# A nanobody against a DUF4178 protein, side chain by side chain

The target is a DUF4178 domain-containing protein from Flavobacteriaceae, possibly just one domain of it. The binding site lies mostly on beta strands, where arginines and acidic residues sit beside hydrophobic patches.

Target sequence: MNQKDVISILGKPDRKYLEEDTDDNELVLEWKSLMLRLTFYRDENNRFGYLRTRNKNFSFESKAIINQPIEIVKKEVFKNAEYWEIDEYNFMRVYFNEENWIALNCEYDLVLEIEMGVPFRNDSDYNWPK

Starting nanobody: EVQLVESGGGLVQPGGSLTLSCAASGFTGREHYDAWYRQAPGKKRELVAGIDDDGYAWYDDSVKGRFTISRDNAKNSVYLQMNSLRAEDTAVYYCARKPGHISFRNSDVWGQGTLVTVSS

Structure prediction before any mutation:
Amino acid sequence: MNQKDVISILGKPDRKYLEEDTDDNELVLEWKSLMLRLTFYRDENNRFGYLRTRNKNFSFESKAIINQPIEIVKKEVFKNAEYWEIDEYNFMRVYFNEENWIALNCEYDLVLEIEMGVPFRNDSDYNWPK
Amino acid sequence: EVQLVESGGGLVQPGGSLTLSCAASGFTGREHYDAWYRQAPGKKRELVAGIDDDGYAWYDDSVKGRFTISRDNAKNSVYLQMNSLRAEDTAVYYCARKPGHISFRNSDVWGQGTLVTVSS
Repeated sequence: MNQKDVISILGKPDRKYLEEDTDDNELVLEWKSLMLRLTFYRDENNRFGYLRTRNKNFSFESKAIINQPIEIVKKEVFKNAEYWEIDEYNFMRVYFNEENWIALNCEYDLVLEIEMGVPFRNDSDYNWPK
Repeated sequence: EVQLVESGGGLVQPGGSLTLSCAASGFTGREHYDAWYRQAPGKKRELVAGIDDDGYAWYDDSVKGRFTISRDNAKNSVYLQMNSLRAEDTAVYYCARKPGHISFRNSDVWGQGTLVTVSS
């Protein structure tokens, strides 16, 4: 899936920018009303890299993630992701499964934001927010 | 060179208000997480409030309802509005910025601090 495909599905993004912390390799498309950011890798022919969303209407395999308890999400949504690296920064905890590229950014024990990357390349498994 | 410069500290009576400002310069990325910390004499530096890329704000329980963190991206500035100040709020207040998204694990940049004294 490329940028043109995504724009045909979601409409024109509100913002498009290069992420400086990645030496301008990551191109970010942002839809503020959808609370959605999509990242594309320029050095890999602008292929889709990963999504980030805080939208409570986002689901994976028909299961809600945002505003859900972290332990419920790990056990019921991502039950095949066995190993989670946990990092804490201030009030935030980031649960990261490197093998499947899943990051669950939590305020304490509630999922505030999900990041999902390349191992989940089957777009039909996502329910894109509207 | 990246830099954070705090201002707005001073002497205020209990029940009073102050607005702290943090001017950021030299940062080129759009995504960052900003926070205010404070350190009273002889105590550890503690988180007071934070604000992320989307404007989501968090507050320590000791200041919730009295303090408000905000950001003005056009002015590259972060603010802490402090109301109903108490003697226990006396501290040096520090602004900190974590460049990039919180998941990028970049190191914080710190300001030099601004003193707030709450006294009769």

All structures and binding outcomes here are computed, and none has been checked by experiment. Each step ranks a variant against the running best. Mutations are always in the binder, and numbering runs sequentially along each chain, without an antibody scheme.

## CDR1, CDR2 and the charged strands

Step 1 is T28->R + Y56->D. Binder T28 grazes target E20, while Y56 hydrogen-bonds to target E107 and rests against it and L112. Predicted binding is far weaker. No reliable pose emerges, though replacing a ring with an acid beside target E107 plausibly hurts.

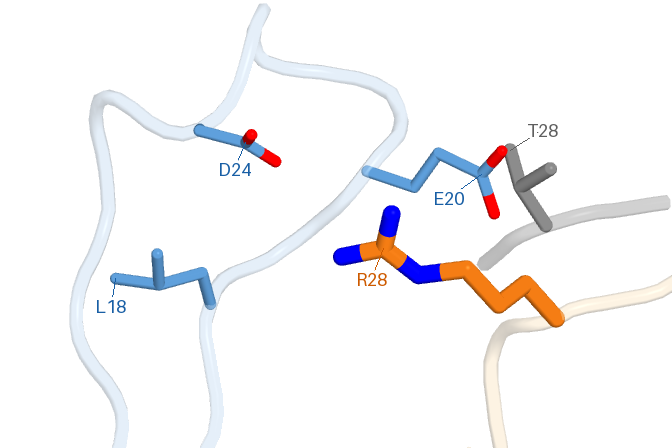
T28->R near target L18, E20 and D24, with the old side chain gray, the new one orange and target residues blue. Throughout, dashed lines are the polar contacts of just the one model drawn; the text follows the consensus of the predictions, so the two can differ.

Step 2 combines R30->H + D52->E + Y59->R + F104->M. Binder R30 lies against target Y17 and the similarly charged R15, D52 pairs with target R54, Y59 has no steady partner, and F104 touches target E19. The set is predicted to strengthen binding greatly and becomes the running best. H30 keeps target Y17 and hydrogen-bonds with L18 and E19, E52 retains the salt bridge, and the other two make only glancing contact. Relief of repulsion may help, but no mutation is isolated.

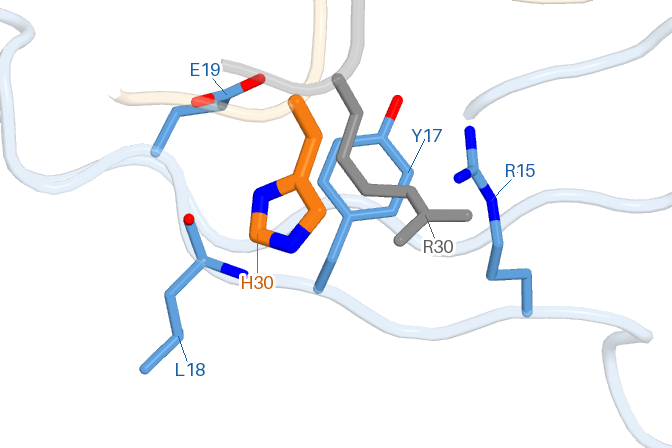
R30->H beside target R15, Y17, L18 and E19.

Step 3 tries Y56->H + R59->L. Binder Y56 now leans on target R54, and R59 brushes target F91 and E107. The pair is predicted to destabilize the complex. H56 hydrogen-bonds to target E107 and L59 has no lasting contact, while binder D53 loses a salt bridge to target R15, which may outweigh the new bond.

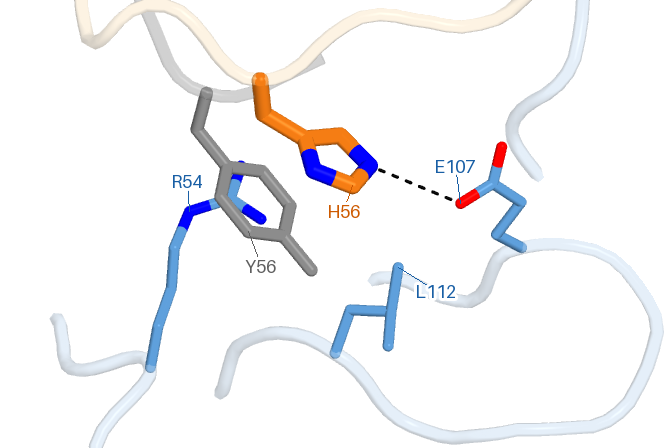
Y56->H among target R54, E107 and L112.

Step 4 makes H30->S + E31->N. Both old residues contact target Y17 and E19, and E31 also forms salt bridges with target R37 and R52. Predicted binding is much weaker. Without a dependable pose, the lost negative charge is only a suspect.

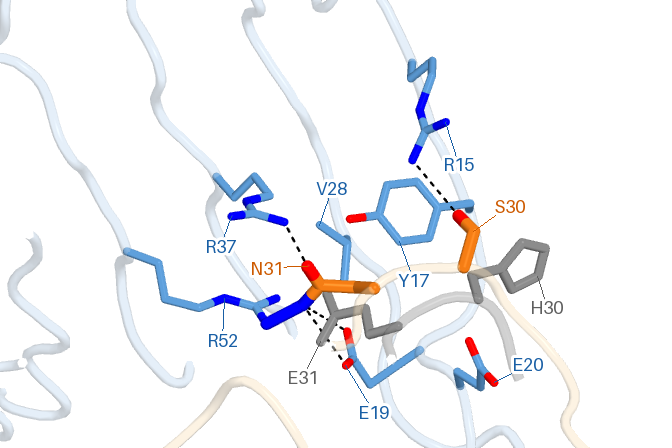
H30->S + E31->N near target Y17, E19, R37 and R52.

Step 5 is H30->K + D53->K. Binder H30 lies along target Y17 to E19, and D53 pairs with target R15 and R37. This is predicted to weaken binding sharply. The variant cannot be placed with confidence, but lysine would probably repel the arginines that aspartate attracts.

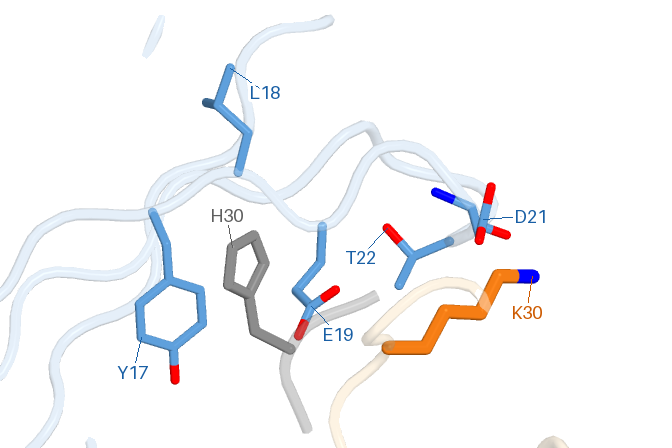
H30->K, laid onto the earlier design's pose, near target Y17, L18 and E19.

Step 6 pairs E31->D + W58->L. Binder E31 bridges target R37 and R52, while W58 covers target M92 and E107. A large destabilization of the complex is predicted. D31 keeps the bridge to target R37 but misses R52, and L58 sits on target F91 and M92. The shorter acid may lack reach, although the leucine could contribute too.

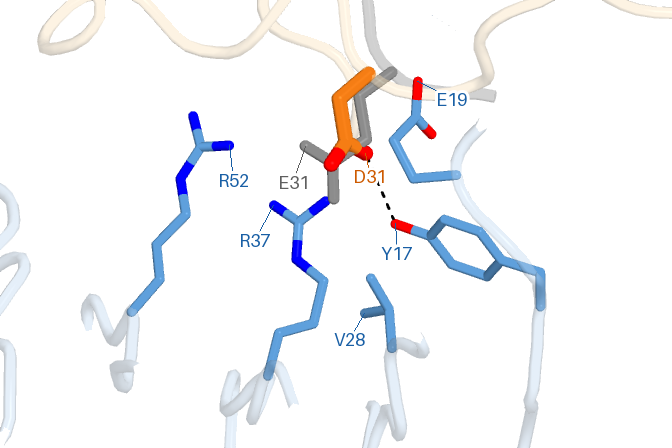
E31->D with target Y17, R37 and R52.

## CDR2 around target R54 and F91

Step 7 tests E52->Y + R105->K. Binder E52 pairs with target R54 close to E113, and R105 with target E85 and D87. Predicted binding is weaker. K105 keeps both bridges, whereas Y52 trades its bridge for packing against target R54, M92 and L112, perhaps a poor exchange.

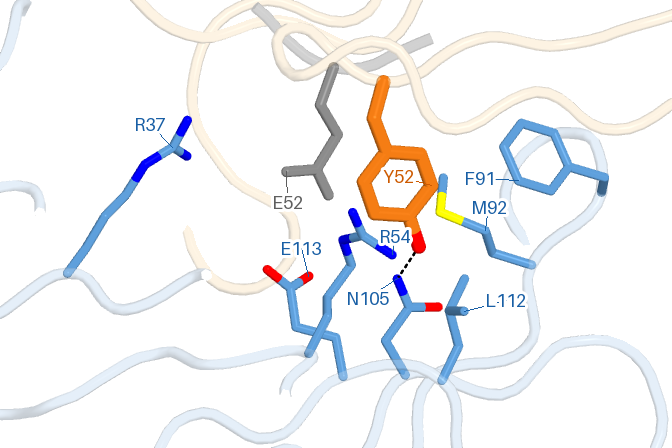
E52->Y near target R54, M92, L112 and E113.

Step 8 is E52->D + W58->Q. Binder E52 again starts between target R54 and E113, with W58 on target M92 and E107. The pair is predicted to stabilize the complex and is carried forward. D52 holds target R54 without crowding the acidic E113, and Q58 touches target F91, M92, E107 and L112. Either change could explain the gain.

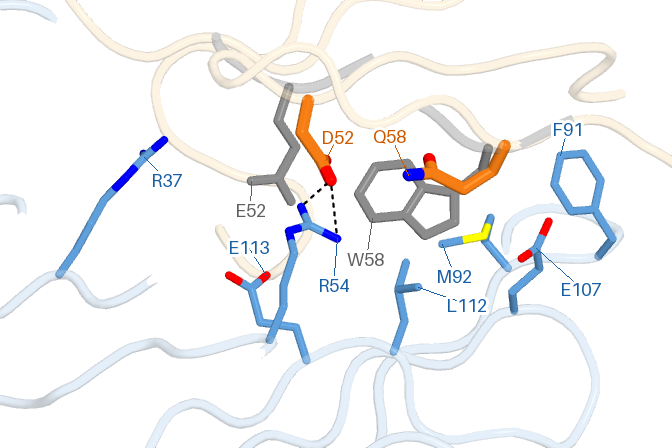
E52->D + W58->Q with target R54, F91, M92, E107, L112 and E113.

## The CDR loops across the sheet

Step 9 combines H30->S + E31->N + Q58->R + S103->P. Binder H30 and E31 hold target Y17 and E19, with E31 also bridging target R37 and R52. Q58 lies on the target's F91 patch, and S103 hydrogen-bonds to target E115. Predicted binding is far weaker. R58 gains a salt bridge to target E107, but S30 only skims target Y17, N31 loses both bridges, and P103 swaps its hydrogen bond for contact with target A103. The losses apparently dominate.

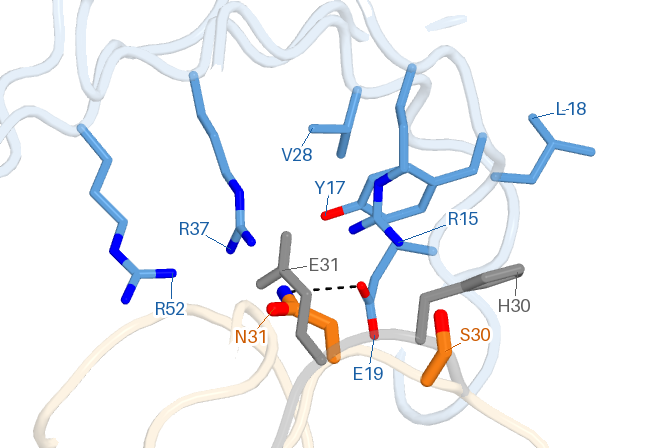
H30->S + E31->N beside target Y17, E19, R37 and R52.

Step 10 makes G29->N + R105->L. The backbone of binder G29 hydrogen-bonds to target D21, and R105 pairs with target E85 and D87. The mutations are predicted to weaken binding. N29 merely brushes target E19 and D21, and L105 hardly reaches target D87, so the missing polar contacts are a likely cause.

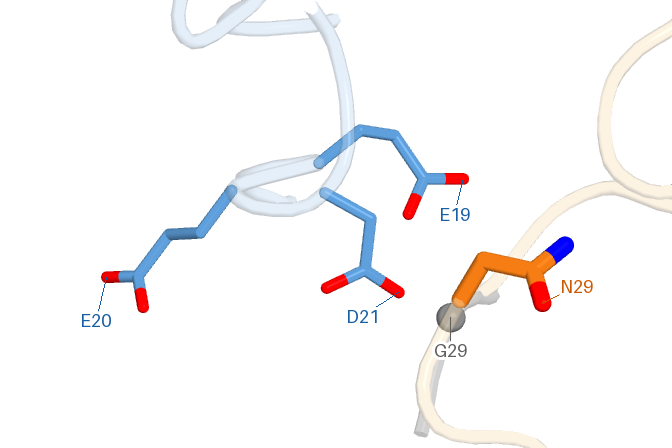
G29->N next to target E19, E20 and D21.

Step 11 tries E31->N + S103->P. Binder E31 bridges target R37 and R52, and S103 bonds to target E115. Predicted binding comes out much weaker. N31 hydrogen-bonds to target Y17 and R37, and P103 rests on target A103 and E115. A neutral amide seems a poor substitute for the charge, though proline may also distort CDR3.

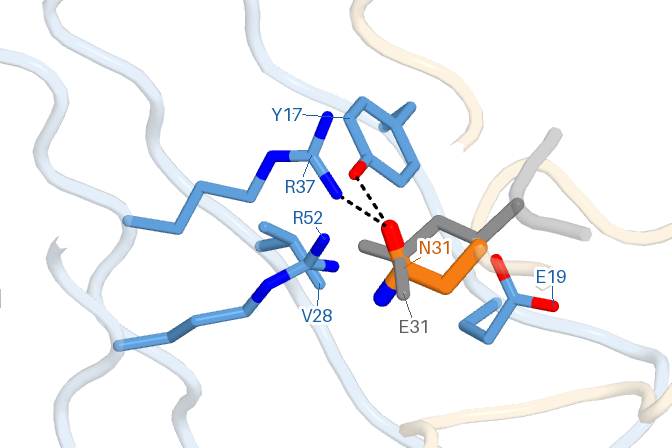
E31->N among target Y17, E19, R37 and R52.

Step 12 is E31->H + R105->I. Both old residues form salt bridges, E31 to target R37 and R52, and R105 to target E85 and D87. The pair is predicted to destabilize the complex severely. H31 lies against target Y17, V28 and R37, and I105 against target D87, but this packing probably cannot replace the charge pairing.

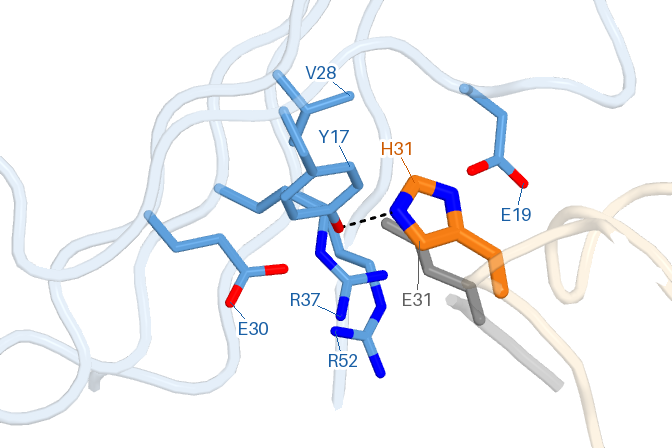
E31->H with target Y17, V28, R37 and R52.

Step 13 tests D53->W + K98->Y. Binder D53 pairs with target R37, while K98 grazes target Y89. Binding is predicted to be far weaker. W53 presses on target E30, L36 and R37, and Y98 finds no steady partner. Binder E31 also loses hydrogen bonds to target Y17 and E19, suggesting that the added bulk displaces CDR1.

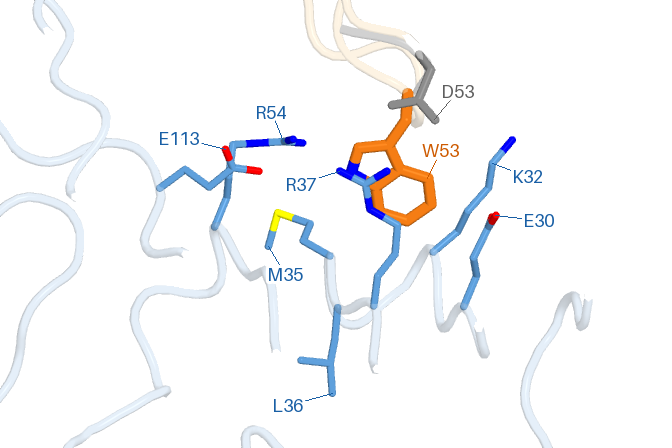
D53->W near target E30, L36 and R37.

Step 14 pairs H30->S + Y56->F. Binder H30 contacts target Y17, L18 and E19, and Y56 rests on target R54 and L112. Predicted binding is essentially unchanged, and the running best stays. S30 keeps target Y17 and E19, and F56 keeps both partners, so neither the histidine ring nor the tyrosine hydroxyl appears essential. That points toward E31->N as the main problem in step 4.

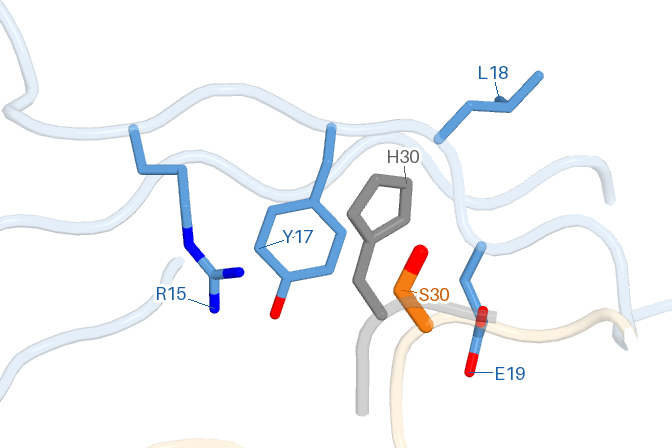
H30->S beside target R15, Y17, L18 and E19.

Step 15 makes T28->L + D54->G. Binder T28 hydrogen-bonds to target D21, and D54 bridges target R37 and R54. Predicted binding holds about level, and the variant is not kept. L28 only skims target D21, as G54 does target R37. The contacts do not explain why these losses cost so little.

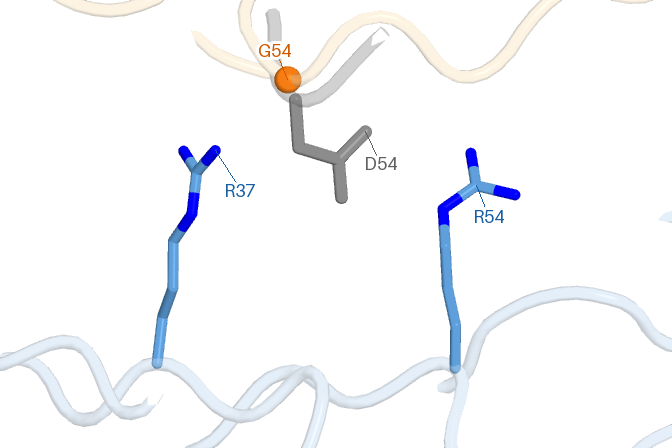
D54->G with target R37 and R54.

Step 16 is D52->E + S103->F. Binder D52 pairs with target R54, and S103 hydrogen-bonds to target E115. Predicted binding is stronger, making this the running best. E52 bridges target R37 and R54, while F103 settles among target V94, F96, A103, I114 and their neighbors. Filling this partly hydrophobic patch is a plausible reason, though the two mutations are not tested separately here.

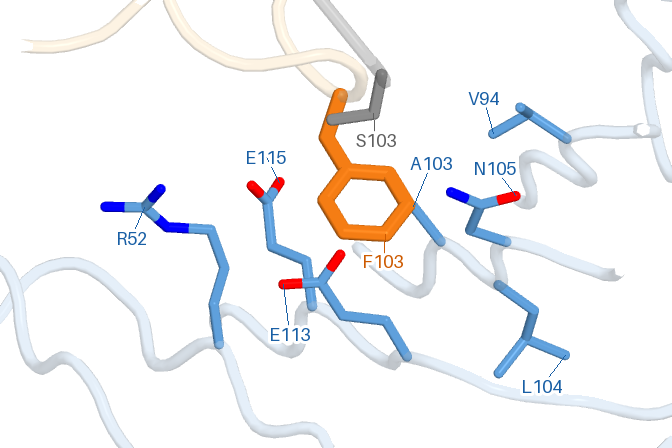
S103->F among target R52, V94, A103, N105 and E115.

## The whole interface

The top-ranked design carries R30->H + D52->E + W58->Q + Y59->R + S103->F + F104->M, and its predicted binding is far stronger than that of the start.

Final nanobody: EVQLVESGGGLVQPGGSLTLSCAASGFTGHEHYDAWYRQAPGKKRELVAGIEDDGYAQRDDSVKGRFTISRDNAKNSVYLQMNSLRAEDTAVYYCARKPGHIFMRNSDVWGQGTLVTVSS

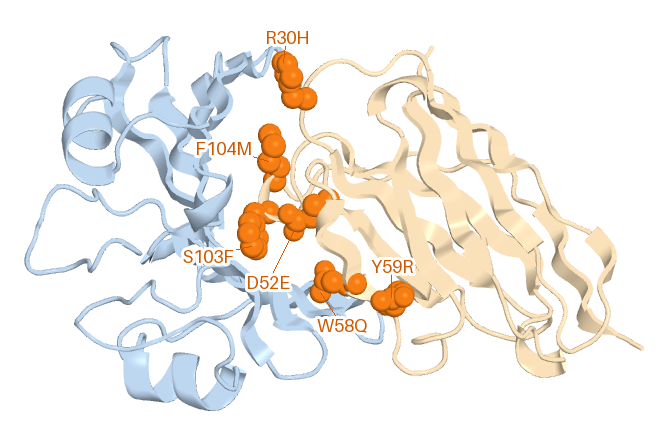
The final complex, with the target pale blue, the binder pale orange and side chains that differ from the start as orange spheres.

The predictions favor acidic binder residues facing target R15, R37, R52 and R54. The clearest case is glutamate at binder position 31: every variant replacing it ranks far lower, even with aspartate, though each carries other mutations too. Either acid suits binder position 52, and aspartate suits 53, while the acid at 54 seems dispensable.

Elsewhere on the binder, they favor phenylalanine at 103 against the sheet, arginine at 105 opposite target E85 and D87, tyrosine or phenylalanine at 56, and histidine or serine at 30. Glutamine works at 58, beside target F91. The binder changes to avoid, as modelled, are positive charge at 30 or 53, bulk at 53, an acid at 56, proline at 103 and a hydrophobic replacement at 105.